The surface this nanobody starts out covering is mostly helical: one face of the target's C-terminal helix, the short tail beyond it, and a neighbouring loop and helix. The target is the phosphatase-like domain of a beta-lactamase hydrolase-like protein. Every structure and every shift in binding described here is computed, not measured.

Target sequence: MDIRQVDDNYSVSGQIEPDDVRDIAAEGFRTIICNRPDGEGGPEQPEFSEIARVAEKAGLATYYIPVVGGQLTQEDVDAMAAALDEAEGPILGYCRSGARSTNIYGIVQQQKRG

Starting nanobody: QVQLVETGGGLVQAGGSLRLSCAASGNTSSIHLMGWFRQAPGKQRELVAAIFSSGGTFYADSVKGRFTISRDNTKGSVYLQMNSLKPEDTAVYYCAAFVIGRGSGAQFYWGRGTQVTVSS

Computed backbone of the complex, before any changes:
């Protein structure tokens, strides 16, 4: 699990596994946001619902905001902005590589500062 | 570390087209995304379009299908092709670059802006 910090409140990673949730909680994260659509990586990809179930048992909030690669929409940005306003940090966003999770965060942050 | 220079603004009739250019220089390999914002008089600045280092794009709903963002990787330049322009597109257009991992909050750079005026 390769977590990369974006700022004081937001970090990203590639795909996580249910077994990673314990370590994520121990790192101090309070929220997990999934930006990877279920099924994208085939049967080897954990379903978001399984990660969410384990995370919630560990006291973490979860959000499912799937972003199709290469097609970031205003609806995606609006959903992510709402989640970021509501969520308790530190926040971990993930997708296949972390790139989409970084991109959508950057858009939301630029809109706020604009 | 990153310098942005905009060109291509001007006066155009409704239904017309303009192409904005943004030349980036300096440490351009650290840029995660580049985009165009616009600010109309009395309004807040809004993101119009963005292009990520991965090649993916974002468009605001108000311009989708009319505007196209593109990048020339060899020059580090970003372009905004604006077609079917409307008076509502009148604004100062700013190029911006977003650099990740430089502390808390967004790390971004702005150009000086270029005026686009669409007459009816």
């Amino acid at each position: 699990m390769d977590i990369r910090q974006v700022d004081d409140n937001y970090s990203v990673s590639g795909q996580i596994e249910p077994d990673d949730v314990r370590d994520i909680a121990a790192e101090g994260f309070r929220t997990i946001i999934c930006n990877r659509p279920d099924g994208e990586g085939g049967p080897e990809q954990p379903e978001f619902s399984e990660i969410a179930r384990v995370a919630e048992k560990a006291g973490l909030a979860t959000y499912y905001i799937p972003v199709v690669g290469g097609q970031l929409t205003q609806e995606d940005v609006d959903a992510m902005a709402a989640a970021l306003d509501e969520a308790e940090g530190p926040i971990l966003g993930y997708c296949r590589s972390g790139a989409r999770s970084t991109n959508i965060y950057g858009i939301v942050q630029q809109q706020k500062r604009g | 570390q990153v310098q942005l220079v905009e060109t291509g603004g001007g006066l155009v009739q409704a239904g017309g087209s303009l192409r904005l250019s943004c030349a980036a220089s300096g440490n351009t390999s650290s840029i995660h995304l580049m985009g165009w914002f616009r600010q109309a008089p009395g309004k807040q600045r809004e993101l119009v379009a963005a292009i990520f280092s991965s090649g993916g794009t974002f468009y605001a709903d108000s311009v989708k299908g009319r505007f196209t963002i593109s990048r020339d990787n060899t020059k580090g330049s970003v372009y905004l092709q604006m077609n079917s322009l409307k008076p509502e597109d009148t604004a100062v257009y700013y190029c911006a670059a977003f650099v990740i991992g430089r502390g808390s909050g967004a790390q971004f750079y702005w150009g000086r802006g270029t005026q686009v005026t669409v007459s009816s």

Residues are numbered sequentially along each chain, without an antibody numbering scheme. All changes are in the binder, and each mutant is made from the running best and compared with it.

## Position 50 in CDR2

The binder's Ala50 only grazes target Ile107. Does Ala50→Gln leave the target bound more firmly than the starting design does?

No, the predicted hold is less firm, and the starting design stays. The mutant has no reliable docked position. A long, polar glutamine probably fits poorly so close to a hydrophobic side chain.

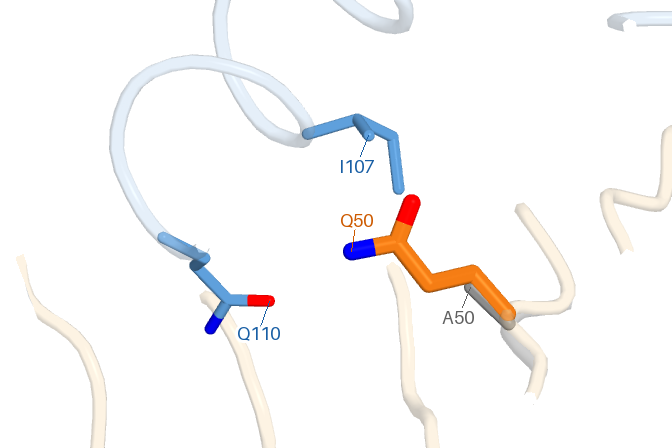
Ala50→Gln laid onto the earlier pose near target Ile107 and Gln110, with the old side chain gray, the new one orange and target residues blue. Only one of the repeated predictions is pictured each time, with dashes for its possible hydrogen bonds; the discussion ignores those that don't recur across predictions.

## Position 32 in CDR1

The binder's His32 rests against target Thr102 and Asn103, and hydrogen-bonds to the latter. Does His32→Phe improve binding?

No, predicted binding worsens, and no dependable pose emerges. Phenylalanine is bulkier and cannot form that hydrogen bond, and either difference could be responsible.

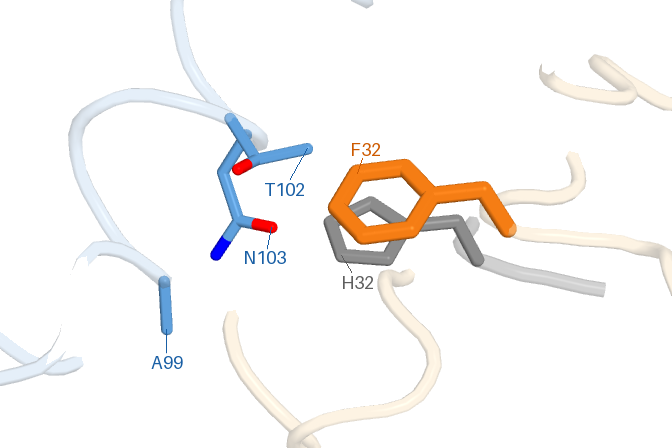
His32→Phe beside target Ala99, Thr102 and Asn103.

## Position 101 in CDR3

The binder's Gly101 has no lasting contact with the target. What does Gly101→Pro do to the interaction?

It is predicted to tighten it, and this mutant becomes the running best. The proline makes no steady contact either, so contacts do not explain the gain. Replacing flexible glycine with rigid proline may help hold the loop in a useful shape.

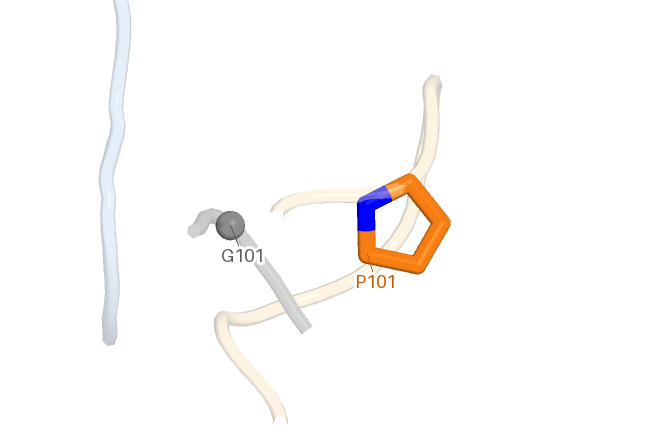
Gly101→Pro, with the old binder laid onto the new pose and no target residue near enough to draw.

## Positions 32 and 98

In the running best, His32 lies against target Thr102, while Phe98 in CDR3 covers target Gly106. Is making His32→Met and Phe98→Tyr together bad news for binding?

No, the prediction is about level, and the pair is not kept. Met32 touches target Ala99 and Thr102, and Tyr98 touches Thr102 and Gly106. These added contacts bring no net gain, though one change could be masking the other.

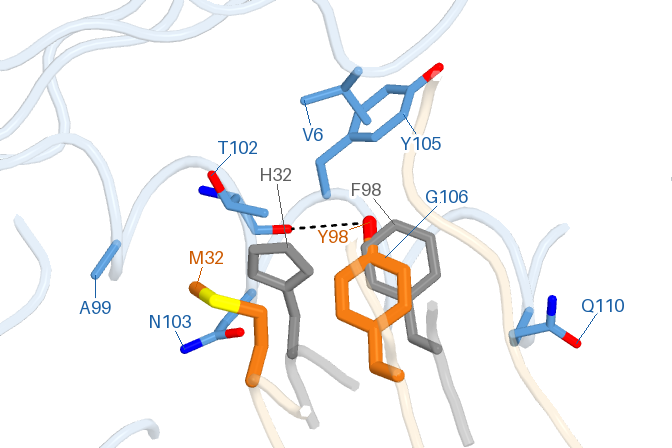
His32→Met and Phe98→Tyr among target Ala99, Thr102, Asn103, Gly106 and Gln110.

## Leucine at position 98

The binder's Phe98 still sits over target Gly106. After Phe98→Leu, does the binder attach better than before?

No, it is predicted to attach far less well, with no trustworthy pose. Glycine has no side chain, so it leaves a flat patch on the helix. A flat ring probably covers that patch better than a smaller, branched leucine can.

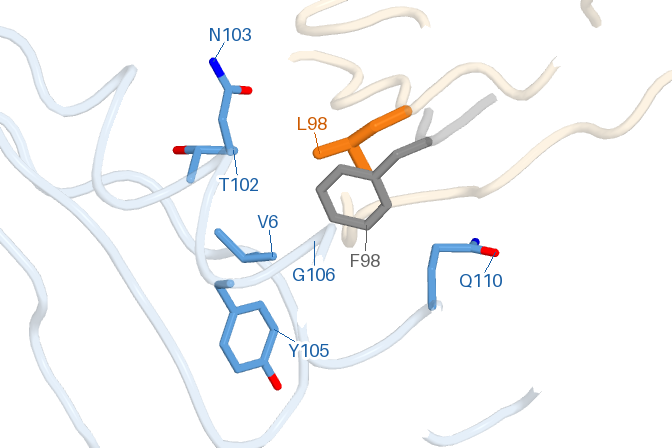
Phe98→Leu near target Thr102, Gly106 and Gln110.

## Positions 33 and 58

In CDR1, Leu33 contacts target Asn103, Gly106 and Ile107. In CDR2, Phe58 contacts target Leu72, Thr73, Gln74 and Val77. Suppose Leu33→Asn and Phe58→Tyr are introduced together: is binding predicted to drop?

Yes, it is predicted to drop, and the mutant cannot be placed with confidence. Both changes bring polar groups to partly hydrophobic surfaces, which may be costly, but neither can be blamed individually.

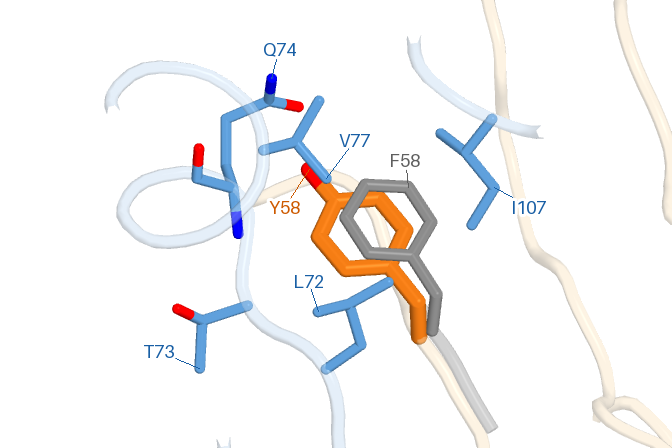
Phe58→Tyr laid onto the earlier pose beside target Leu72, Thr73, Gln74, Val77 and Ile107.

## Tyrosine at position 98

Phe98→Tyr now comes alone, adding a hydroxyl to the ring that covers target Gly106. Is the target held more firmly than by the running best?

No, less firmly in the prediction. Tyr98 touches target Thr102 as well as Gly106, but the binder's Leu47 loses target Gln111. The hydroxyl may be awkward to accommodate here. Since the earlier pair came out level, Met32 may have offset this cost.

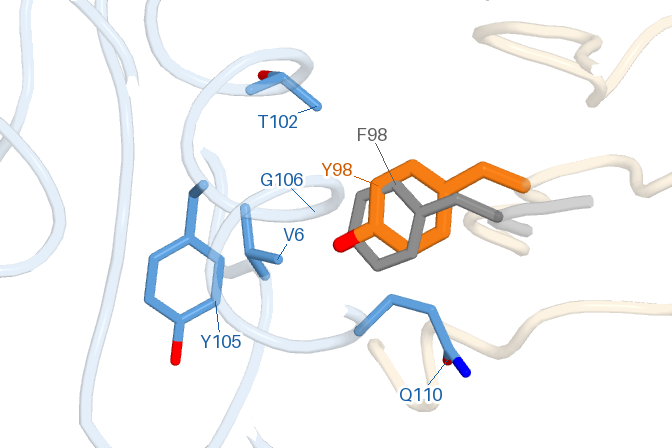
Phe98→Tyr near target Val6, Thr102, Gly106 and Gln110.

## Leucine at position 100

Ile100 in CDR3 leans on Val6, in a strand near the target's N-terminus. Does Ile100→Leu improve binding?

Yes, the predicted improvement is large, and this is the new running best. Leu100 still meets Val6. Elsewhere, the binder's Ala96 gains contact with target Gln110 and the backbone of its Tyr109 hydrogen-bonds to that same residue, while Leu47 loses target Gln111. Leucine branches farther from the backbone than isoleucine, which may let CDR3 settle more comfortably while staying hydrophobic.

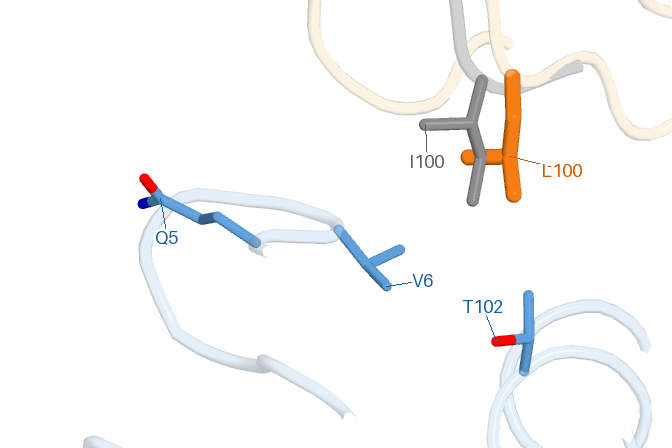
Ile100→Leu beside target Gln5, Val6 and Thr102.

## Asparagine at position 100

The binder's Leu100 now provides that contact with target Val6. What does Leu100→Asn do to the interaction?

It is predicted to loosen it greatly, leaving the pose uncertain. Asparagine resembles leucine in shape but ends in a polar amide, so the loss suggests that Val6 needs a hydrophobic partner.

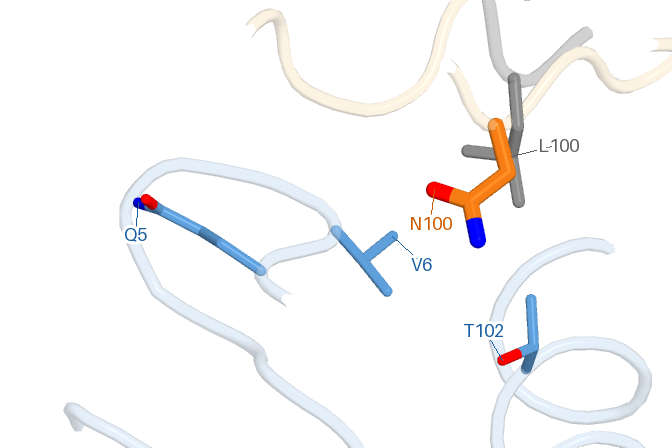
Leu100→Asn beside target Gln5, Val6 and Thr102.

## Position 98 alongside Leu100

With Leu100 in place, the binder's Phe98 touches both Thr102 and Gly106 on the target. Is Phe98→Leu bad news in this setting?

Yes, predicted binding suffers badly, and again no reliable pose is found. Hydrophobic character alone appears insufficient at this position.

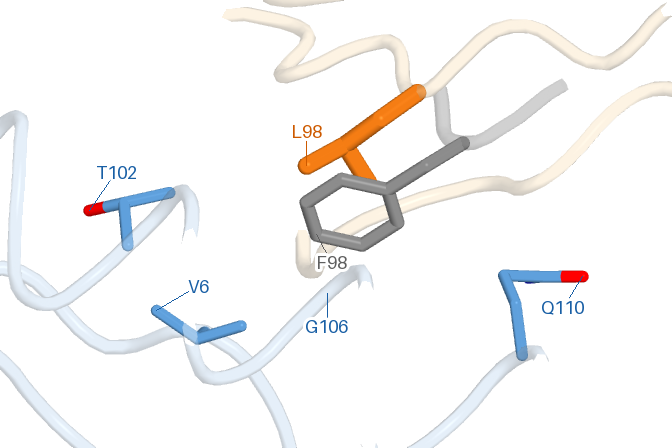
Phe98→Leu near target Val6, Thr102, Gly106 and Gln110.

## Position 109 in CDR3

The binder's Tyr109 hydrogen-bonds to target Gln110 through its backbone. After Tyr109→Arg, does the binder attach better?

No, it is expected to attach much less well. Arg109 has no steady contact, and the binder's Ala96 also loses Gln110. Arginine has the same backbone atoms, so the tyrosine side chain probably matters indirectly, by positioning this end of the loop.

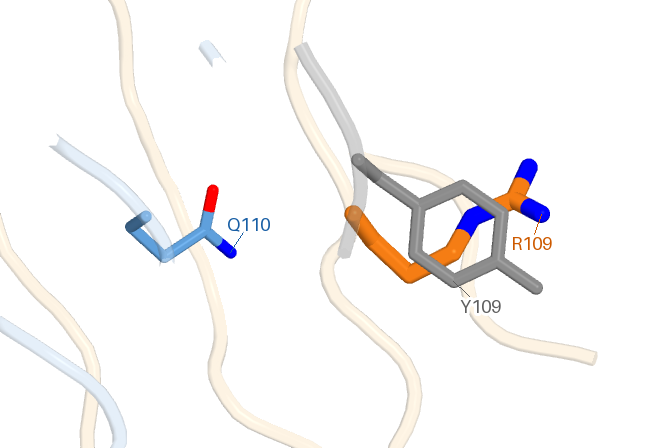
Tyr109→Arg near target Gln110.

## A hydroxyl at position 98

The binder's Phe98 spans target Thr102 and Gly106. If Phe98→Tyr is introduced alongside Leu100, is binding predicted to drop?

Yes, it is predicted to drop. Tyr98 keeps only Gly106, and the binder's Ala96 and Tyr109 both lose target Gln110. A new backbone-to-backbone hydrogen bond between the binder's Thr57 and target Leu72 does not compensate. The hydroxyl may nudge the binder out of its preferred position.

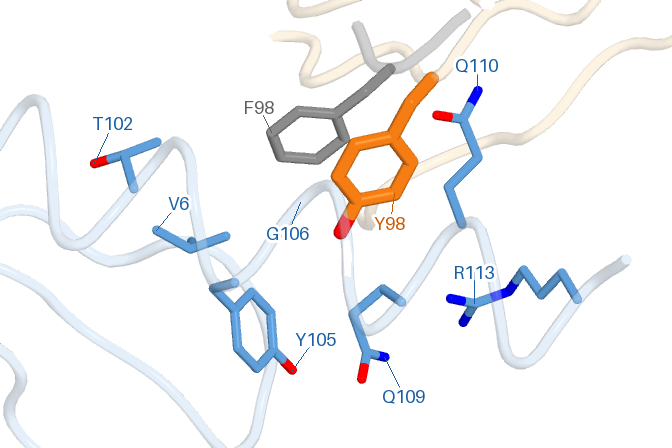
Phe98→Tyr among target Val6, Thr102, Gly106 and Gln110.

## Threonine at position 98

Phe98→Thr puts a small polar side chain in place of the ring on target Thr102 and Gly106. Does it leave the target more firmly bound?

No, the modelled hold is far weaker. Thr98 hydrogen-bonds to target Gln110 but gives up both of the ring's contacts. The binder's Leu33 picks up target Gly106, and Phe58 picks up Ile107. Apparently none of this substitutes for a broad ring lying on the helix.

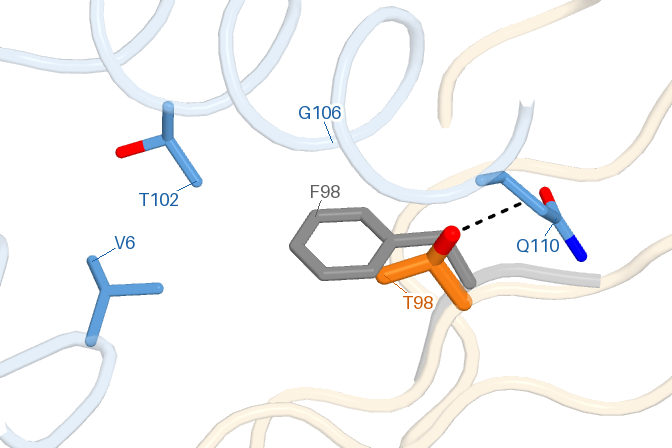
Phe98→Thr near target Thr102, Gly106 and Gln110.

## Position 105 in CDR3

The binder's Gly105 just brushes target Val6. Does Gly105→Leu improve binding?

Yes, predicted binding improves, and the change is carried forward. Leu105 lies along target Gln5, Val6 and Asp7. The binder's Trp110 also gains contact with target Arg113 and a hydrogen bond to its backbone, while Arg45 loses target Gly114. The leucine probably helps by covering strand surface that glycine could not reach.

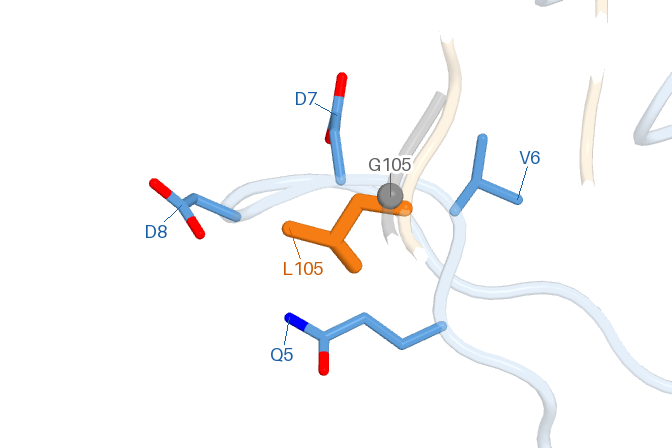
Gly105→Leu beside target Gln5, Val6, Asp7 and Asp8.

## Position 104 in CDR3

Next door, the binder's Ser104 hardly reaches target Gln5. What does Ser104→Lys do to the interaction?

Nothing notable is predicted, and the running best keeps its serine. Lys104 makes equally little contact, suggesting that this position faces mostly solvent. The binder's Trp110 loses both its links to target Arg113 without evident cost.

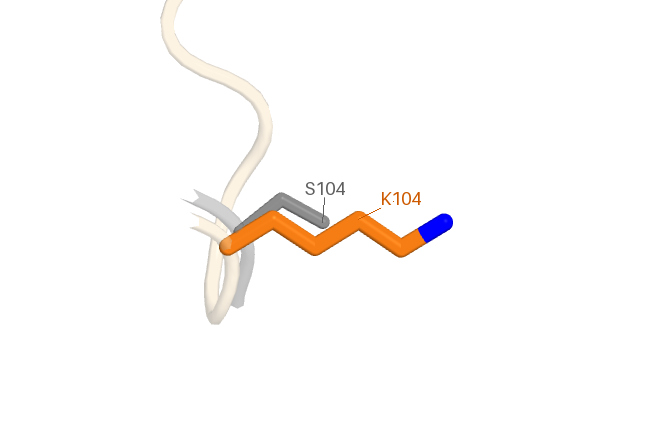
Ser104→Lys, with no target residue close enough to draw.

## Positions 33 and 54

The binder's Leu33 contacts target Asn103 and Ile107, while Ser54 in CDR2 only skims Asn103. Is the combination of Leu33→Ser and Ser54→Asp bad news for binding?

No, predicted binding rises, and both changes enter the running best. Asp54 hydrogen-bonds to Asn103, whose amide is a natural donor for a carboxylate. Ser33 has no steady contact, but the binder's Ala50 and Phe58 now reach Ile107, while Trp110 stops resting on target Arg113. The new bond may help, as may the room freed by removing leucine, but their effects cannot be separated.

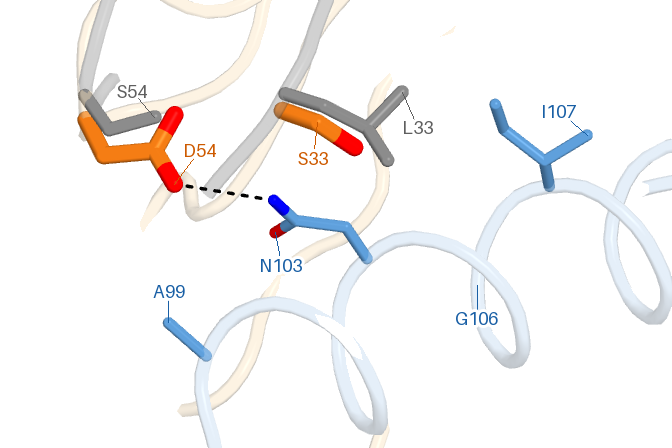
Leu33→Ser and Ser54→Asp near target Ala99, Asn103, Gly106 and Ile107.

## Positions 96 and 109

Two binder residues meet target Gln110: Ala96 by close contact and Tyr109 by a backbone hydrogen bond. After Ala96→Val and Tyr109→Phe, does the binder attach better?

No, it is predicted to attach less well. Val96 scarcely reaches Gln110, and Phe109 has no lasting contact. The binder's Ala50, Phe108 and Trp110 lose target Ile107, Gly106 and Gln110, respectively. In return, Leu47 regains target Gln111 and the Leu100 backbone bonds to target Arg4. Either valine's bulk or the missing hydroxyl could be shifting the fit.

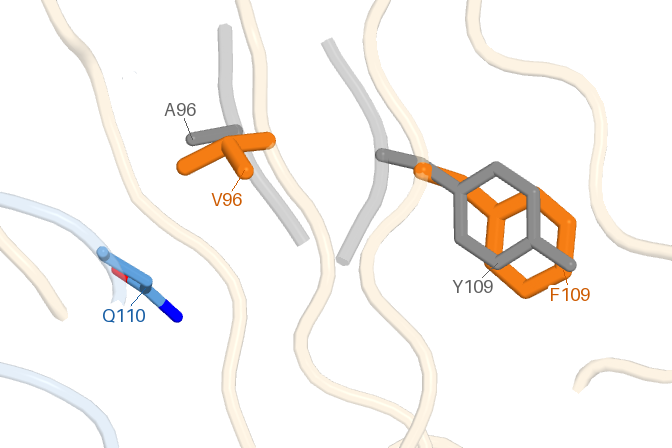
Ala96→Val and Tyr109→Phe around target Gln110.

## Positions 54 and 100

The binder's Asp54 hydrogen-bonds to target Asn103, and Leu100 rests on target Arg4 and Val6. With Asp54→Lys and Leu100→Tyr introduced together, is binding predicted to drop?

Yes, it is predicted to drop steeply, with no convincing pose, so neither change is kept. Lysine reverses the charge and cannot accept a hydrogen bond, while tyrosine may be too large beside the strand. Either could account for the loss.

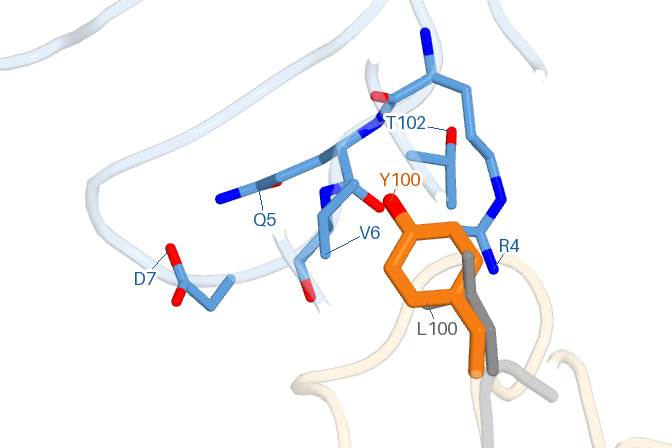
Leu100→Tyr laid onto the earlier pose near target Arg4, Gln5, Val6, Asp7 and Thr102.

## The resulting design

The best design overall carries Leu33→Ser, Ser54→Asp, Ile100→Leu, Gly101→Pro and Gly105→Leu. It is predicted to bind far better than the starting nanobody, and its interface is modelled with confidence.

Its sequence: QVQLVETGGGLVQAGGSLRLSCAASGNTSSIHSMGWFRQAPGKQRELVAAIFSDGGTFYADSVKGRFTISRDNTKGSVYLQMNSLKPEDTAVYYCAAFVLPRGSLAQFYWGRGTQVTVSS

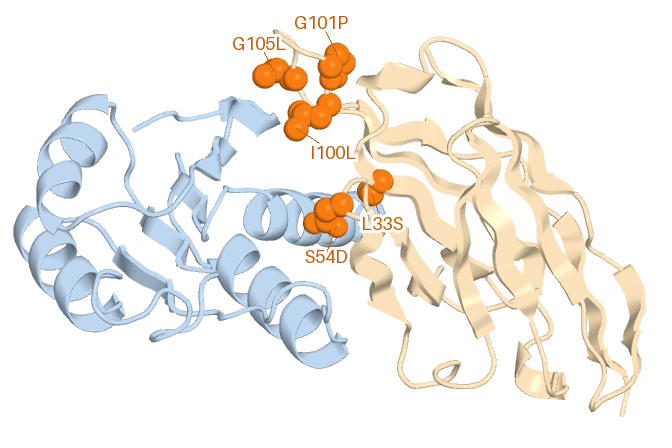
The whole final complex, with the target pale blue, the binder pale orange and side chains that differ from the start shown as orange spheres.

## What this target wants

On the target's C-terminal helix, the predictions favor a phenylalanine at binder position 98, covering Thr102 and Gly106. Leucine and threonine fare much worse there, and even tyrosine alone is a step down. Target Asn103 takes hydrogen bonds from the binder's His32 and Asp54, the latter favored together with a small Ser33. Target Ile107 is surrounded by the binder's hydrophobic Leu47, Ala50, Phe52 and Phe58, with Phe58 also covering the neighbouring loop and helix. Around target Gln110, the favored choice is to keep the binder's Ala96 and Tyr109.

Along the target's strand from Arg4 to Asp7, the predictions favor leucines at binder positions 100 and 105 and a proline at 101. In the final model, the backbones of the binder's Pro101 and Ala106 hydrogen-bond to target Arg4 and Val6, respectively. Binder position 104 tolerates serine or lysine.

The predictions argue against glutamine at binder position 50, phenylalanine at 32, asparagine at 100 and arginine at 109. They also give no support for trading the ring at position 98 for an extra hydrogen bond.